How does a protein grip a surface where greasy side chains sit right beside charged ones? That is the problem posed by this site on 4a-hydroxytetrahydrobiopterin dehydratase, a patch of strands, loops and helix where covering a nonpolar group can also mean taking water away from a charge. Our binder is a nanobody, and we number each chain sequentially rather than by an antibody scheme. Every structure and binding effect here, however plausible, is computed rather than measured.

Here is the target: MLMNLAEISKRMQRLKGWALEQNSIEKIFEFSSFKRAINFVNQVADIAENKEHHPDMIISYRIVRLSLSTHSEKTVTEKDFEVAEEIDKISL

And here is the starting binder: QVQLVESGGGLVRTGGSLRLSCAASGSNSGMSRMKWYRQAPGLQREWIATIYQVEGTEYASSVEGRFTGSRENEETVYLYLNNLEPEDTAVYYCEVLNLWLDKNYWGQGTQVTVSS

Predicted complex (target, then binder):
Amino acid sequence: MLMNLAEISKRMQRLKGWALEQNSIEKIFEFSSFKRAINFVNQVADIAENKEHHPDMIISYRIVRLSLSTHSEKTVTEKDFEVAEEIDKISL
Amino acid sequence: QVQLVESGGGLVRTGGSLRLSCAASGSNSGMSRMKWYRQAPGLQREWIATIYQVEGTEYASSVEGRFTGSRENEETVYLYLNNLEPEDTAVYYCEVLNLWLDKNYWGQGTQVTVSS
Repeated sequence: MLMNLAEISKRMQRLKGWALEQNSIEKIFEFSSFKRAINFVNQVADIAENKEHHPDMIISYRIVRLSLSTHSEKTVTEKDFEVAEEIDKISL
Repeated sequence: QVQLVESGGGLVRTGGSLRLSCAASGSNSGMSRMKWYRQAPGLQREWIATIYQVEGTEYASSVEGRFTGSRENEETVYLYLNNLEPEDTAVYYCEVLNLWLDKNYWGQGTQVTVSS
């Protein structure tokens, strides 16, 4: 079931620093080194595999940009928020 | 857009301690890490610490072991200044980079004065 705007707004309030775009939620991260960025990406991958829902990831040296959307729905769904909330829990 | 406000500066004696805070108002999306700098009269601005979103804090060698940075949440960071020396006297600034906009935002600074 698709989320309405009120539901999206409530879920956005639970996230930490994610931006709501038209069809996605996005967050950008900066790390002290490339290896630290890759370590983070590997933890994101573990979450994505466990949830069977995967972000787009752009890795530019020490910068990681994540984008979550549900392509079959052409918007954000509960799955996007579930993954984003787990990503916000990552500790290095 | 984003406004940064530093606070917690003041006058302390050598050996004293202070806690500085930096609070961002406005949207916190696109902000990746927050940095602390200081500037003593007549000197160039000096990087002190970088507080990352996930991995913690890096320090300049001049303050390592004496200063501690921490993040309370997405909008607020602290800098704990311990074992202060007169040489630590400066205006302390926080800075944030918004990577979506490729733009740095600076606070107005908070004065720290360490007397002997």

Each trial alters the working design, and its mutations are kept only if predicted binding improves.

We begin in CDR1 with R33L. The binder's arginine lies against target E30 and forms a salt bridge with it. In silico, affinity improves over the starting design. Leucine still touches E30 without the bridge, while binder M31 gains contact with target A19 and K27, and binder L99 with target F29. A few other contacts go, including a hydrogen bond to E30, so the benefit may come from the loops resettling. R33L enters the working design.

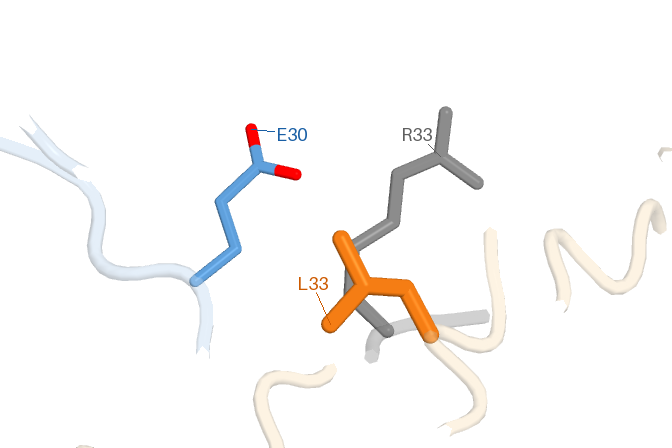
R33L beside target E30, with the old side chain gray, the new one orange and target residues blue. In every panel, a dashed line is a polar contact in that particular model; the text follows the consensus of the predictions, so the two can differ.

Next come G30E and W100K. The glycine grazes target K16, G17 and K27, while the CDR3 tryptophan spreads across target A19, E21, E26, I28 and R65. Predicted affinity is severely compromised. The new glutamate finds no steady partner, and the lysine touches A19 and forms a salt bridge with E21. An ion pair is probably poor payment for a broad ring, though either mutation could contribute.

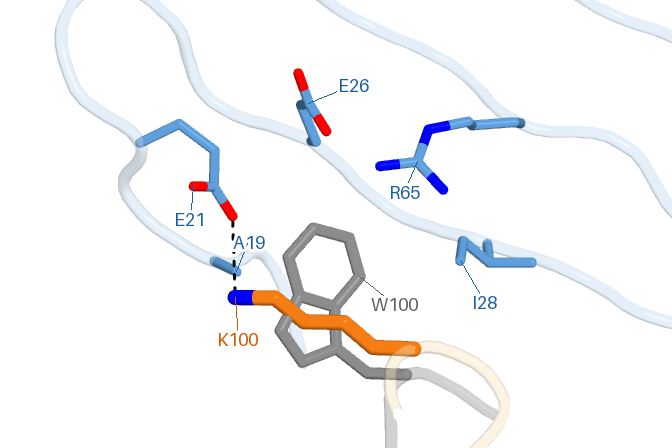
W100K with target A19, E21, E26, I28 and R65.

Now we try M31V with E55G. The methionine rests on target W18, A19, K27 and I28. The CDR2 glutamate touches target F31 and L92, hydrogen-bonds to the side chain and backbone of target S32, and pairs with target R36. Per the model, recognition is probably greatly impaired. No reliable pose emerges. Losing the glutamate's polar network is a plausible cause, but we cannot separate it from the valine's effect.

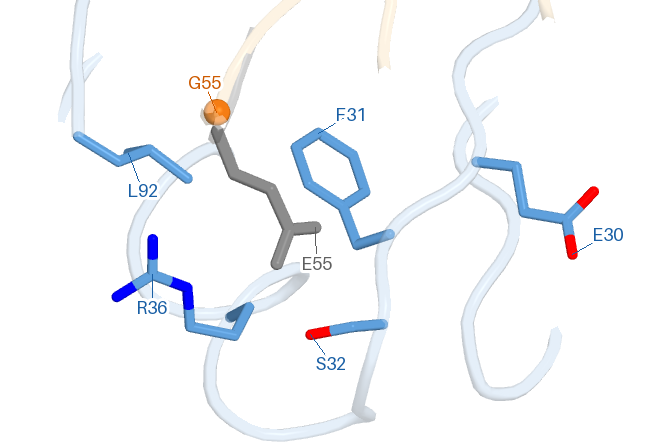
E55G laid onto the earlier design's pose, with target E30, F31, S32, R36 and L92.

W100D, on its own, replaces the ring that covers target A19, E21, E26, I28 and R65. In this binder, it is predicted to reduce binding sharply. Aspartate forms a salt bridge with R65 but also sits near the like charge of E21. A small acid appears ill suited to a patch that carries both charges and offers a wide surface to cover.

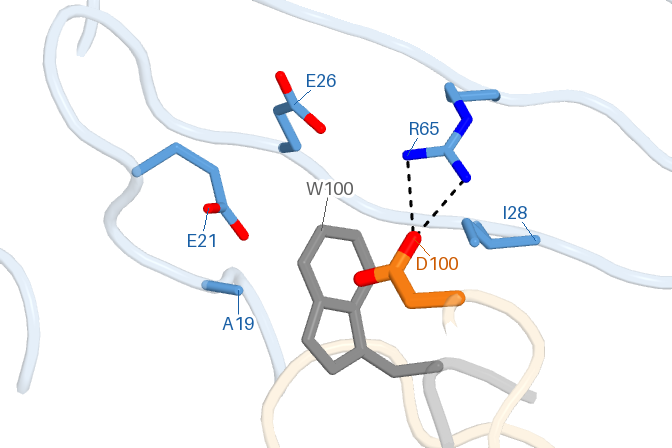
W100D with target A19, E21, E26, I28 and R65.

With M31I, we exchange the flexible chain lying on target W18, A19, K27 and I28 for a branched one. The computed verdict is a loss. Isoleucine makes no steady target contact, and binder E55 and L99 lose touch with target L92 and F29, respectively. In this version of the loop, it may lack methionine's reach.

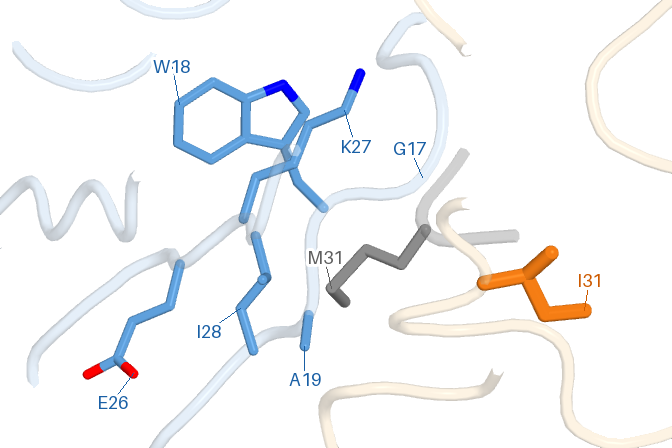
M31I with target G17, W18, A19, E26, K27 and I28.

The next trial pairs G30F with N104S. The glycine skims target K16, G17 and K27, and the CDR3 asparagine has no steady partner. In silico, affinity declines relative to the working design. Phenylalanine only brushes target G17 and W18, serine makes no lasting contact, and binder M31 leaves target A19. The added ring seems to find little to hold, although its effect is not isolated.

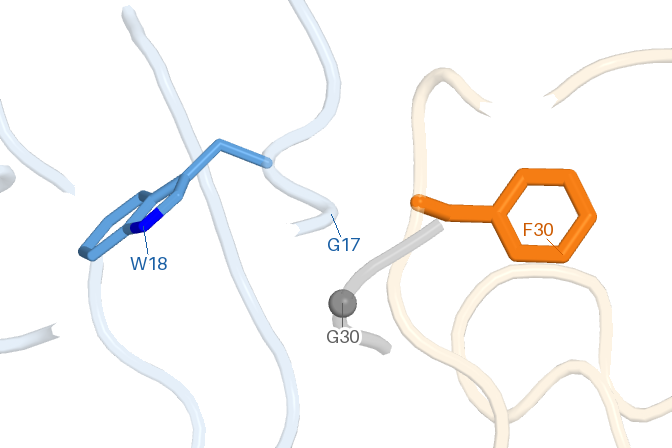
G30F near target G17 and W18, with the old binder laid onto the new pose.

Consider M31P with E58D. The methionine contacts target W18, A19, K27 and I28, whereas the glutamate only grazes target S32. Predicted affinity falls into a much weaker class. Aspartate keeps that light touch, but proline merely brushes K27. Proline restricts the backbone and may distort CDR1, though the shorter acid could share the blame.

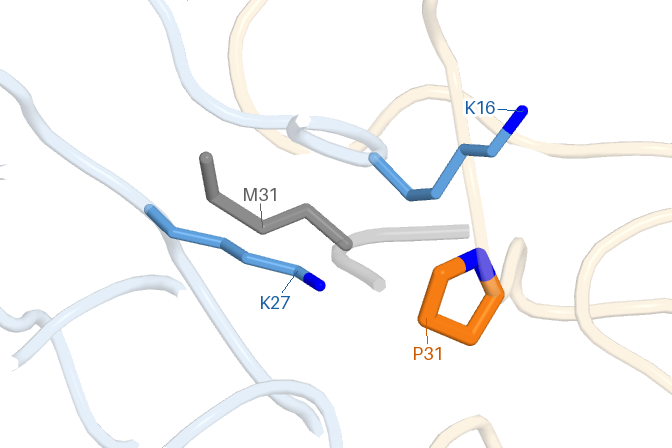
M31P near target K16 and K27, with the old binder laid onto the new pose.

L99V shortens a CDR3 side chain that lies across target I28, F29 and E30. Per the model, this probably impairs recognition severely. Valine retains only I28, and binder M31 and E55 also shed contacts. Both side chains are nonpolar, so the likely issue is leucine's reach and shape.

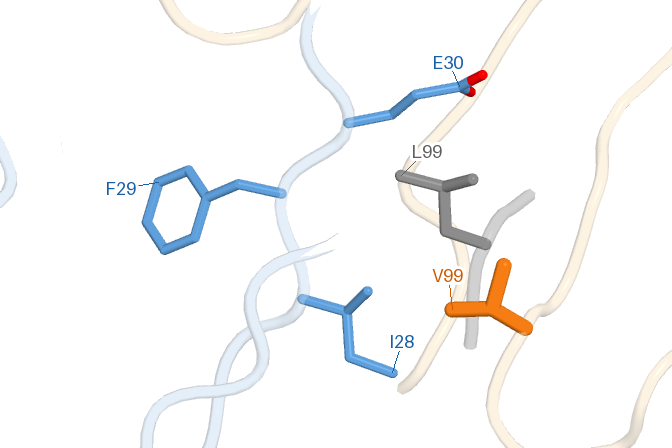
L99V with target I28, F29 and E30.

Now take L97K with L99F. Binder L97 lightly touches target E30, and L99 spans target I28, F29 and E30. Together, the mutations are predicted to reduce binding. Lysine gains a salt bridge with E30, while phenylalanine keeps I28 and E30 but misses F29. The ring may fit less well, or the new charge may not repay the water it gives up.

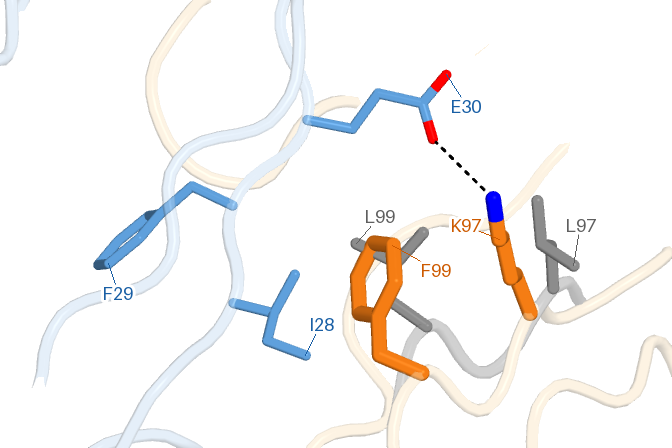
L97K and L99F with target I28, F29 and E30.

We then combine Y52H with L99F. The CDR2 tyrosine lies along target E30, F31 and S32, and the leucine along target I28, F29 and E30. The computed verdict is a heavy loss. The complex has no dependable pose to inspect. Changing two neighbors of the same target segment may remove too much support, but we cannot apportion the effect.

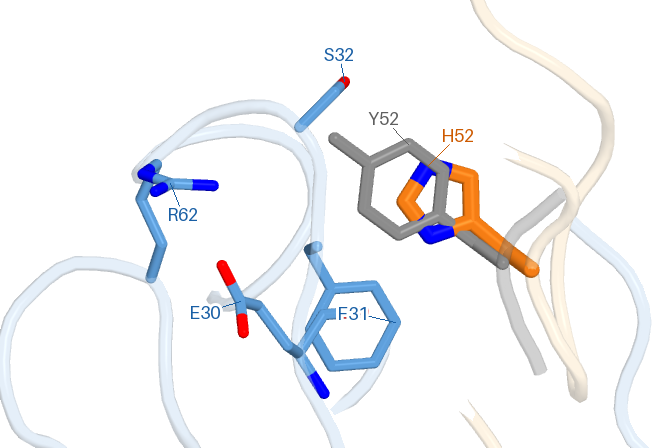
Y52H laid onto the earlier design's pose, with target E30, F31, S32 and R62.

G30S and L97I alter two lightly engaged residues, the glycine near target K16, G17 and K27 and the leucine near target E30. In silico, affinity improves over the working design. Serine just grazes G17, isoleucine has no steady target contact, and binder M31 lets go of target A19 and K27. These contacts do not explain the gain. Both mutations join R33L in the working design.

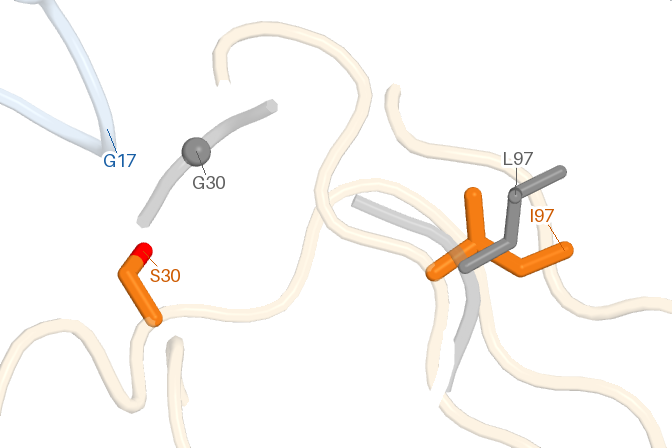
G30S and L97I, with target G17 drawn and the old binder laid onto the new pose.

Q53M replaces a CDR2 glutamine that touches target F29 and hydrogen-bonds to the backbone of target I28 and E30. Predicted affinity is badly compromised. Methionine only brushes target K27, and binder L33 loses E30. An amide can both donate and accept hydrogen bonds along a strand, and methionine's inability to replace them likely explains the drop.

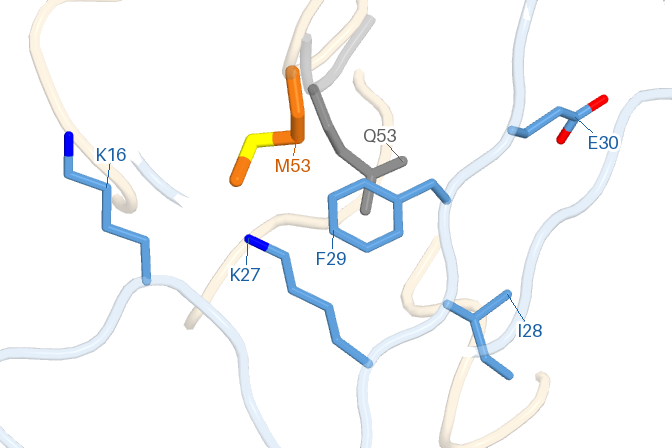
Q53M with target K16, K27, I28, F29 and E30.

Y52F removes just the hydroxyl from the ring lying against target E30, F31 and S32. Per the model, recognition is probably much weaker. Phenylalanine touches the same residues, so the contacts leave this unexplained. The hydroxyl might help organize the binder or nearby water, but that is conjecture.

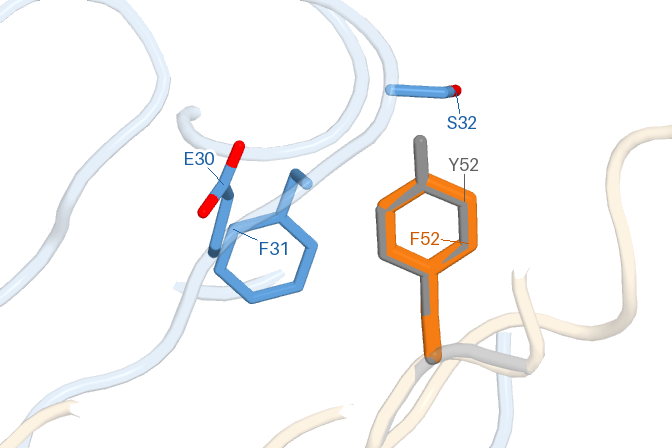
Y52F with target E30, F31 and S32.

Next, L33R accompanies W100A. The leucine touches target E30, and the tryptophan covers target A19, E21, E26, I28 and R65. In this binder, the pair is predicted to reduce binding greatly. Arginine restores the salt bridge with E30, but alanine scarcely reaches I28, and binder L99 loses target F29 and E30. Both mutations may cost something, since leucine was favored earlier at 33 and every tryptophan replacement has fared poorly.

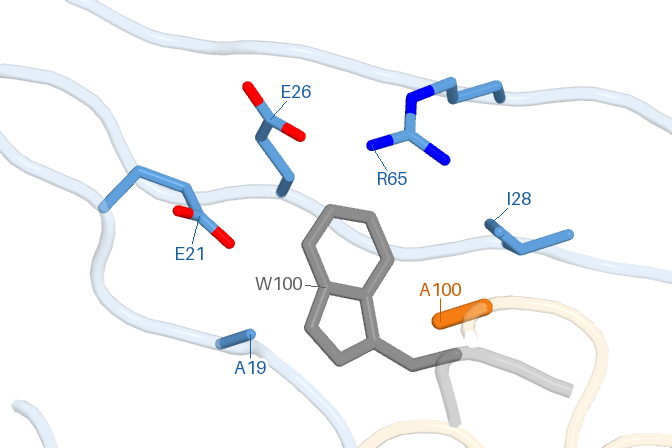
W100A with target A19, E21, E26, I28 and R65.

We turn to V54A with L99F. The CDR2 valine nestles among target F29, F31, F40, I90, S91 and L92, while the leucine meets target I28, F29 and E30. The computed verdict is a large loss. No trustworthy pose is found. Alanine would plausibly underfill that mostly hydrophobic pocket, but L99F has also appeared in other weakened variants, so the valine's share is uncertain.

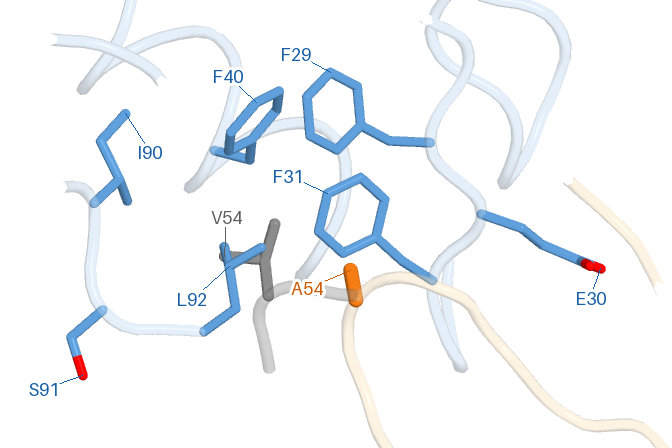
V54A with target F29, E30, F31, F40, I90, S91 and L92.

Now we pair M31I with M34A in CDR1. In the current working design, neither methionine has a steady target contact. In silico, affinity improves. Neither replacement makes steady contact either, so any benefit is presumably indirect, perhaps through loop shape. M31I alone was unfavorable when methionine still lay against the target; that cost may have vanished, or M34A may outweigh it. We keep both mutations.

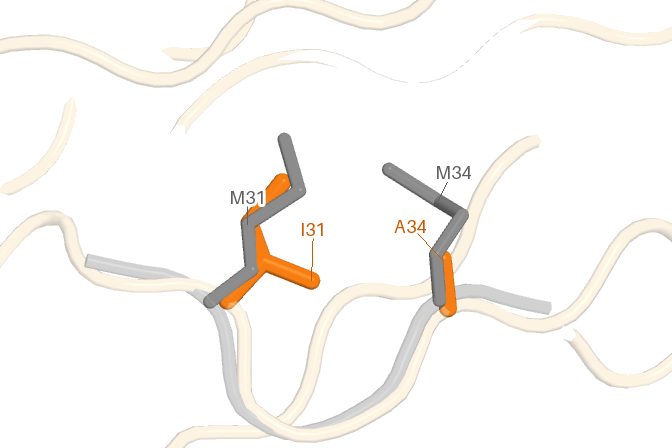
M31I and M34A, with no target residue close enough to be drawn.

The best design overall therefore carries G30S, M31I, R33L, M34A and L97I. It is predicted to bind far better than the starting nanobody, with a confidently modelled interface.

Here is its sequence: QVQLVESGGGLVRTGGSLRLSCAASGSNSSISLAKWYRQAPGLQREWIATIYQVEGTEYASSVEGRFTGSRENEETVYLYLNNLEPEDTAVYYCEVINLWLDKNYWGQGTQVTVSS

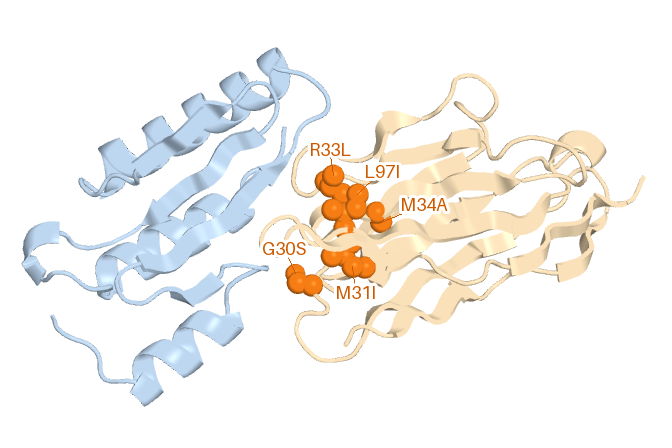
The whole final complex, with the target pale blue, the binder pale orange and side chains that differ from the start as orange spheres.

So what does this target want? In CDR2, the predictions favor tyrosine at 52, hydroxyl included, along target E30 to S32, and glutamine at 53 to hydrogen-bond with the strand backbone. They also support a compact hydrophobic V54 in the pocket around target F29, F31 and F40, and an acidic E55 facing target S32 and R36, although those positions were changed only alongside others.

In CDR3, the predictions favor leucine at 99 across target I28 to E30, and tryptophan's broad ring at 100 over the mixed patch that includes target E21, I28 and R65. In CDR1, they prefer leucine to arginine at 33, with further gains coming from positions that scarcely meet the target. They argue against shrinking the central side chains, giving up the backbone hydrogen bonds, or trading a well-fitted surface for a salt bridge simply because a charge lies within reach.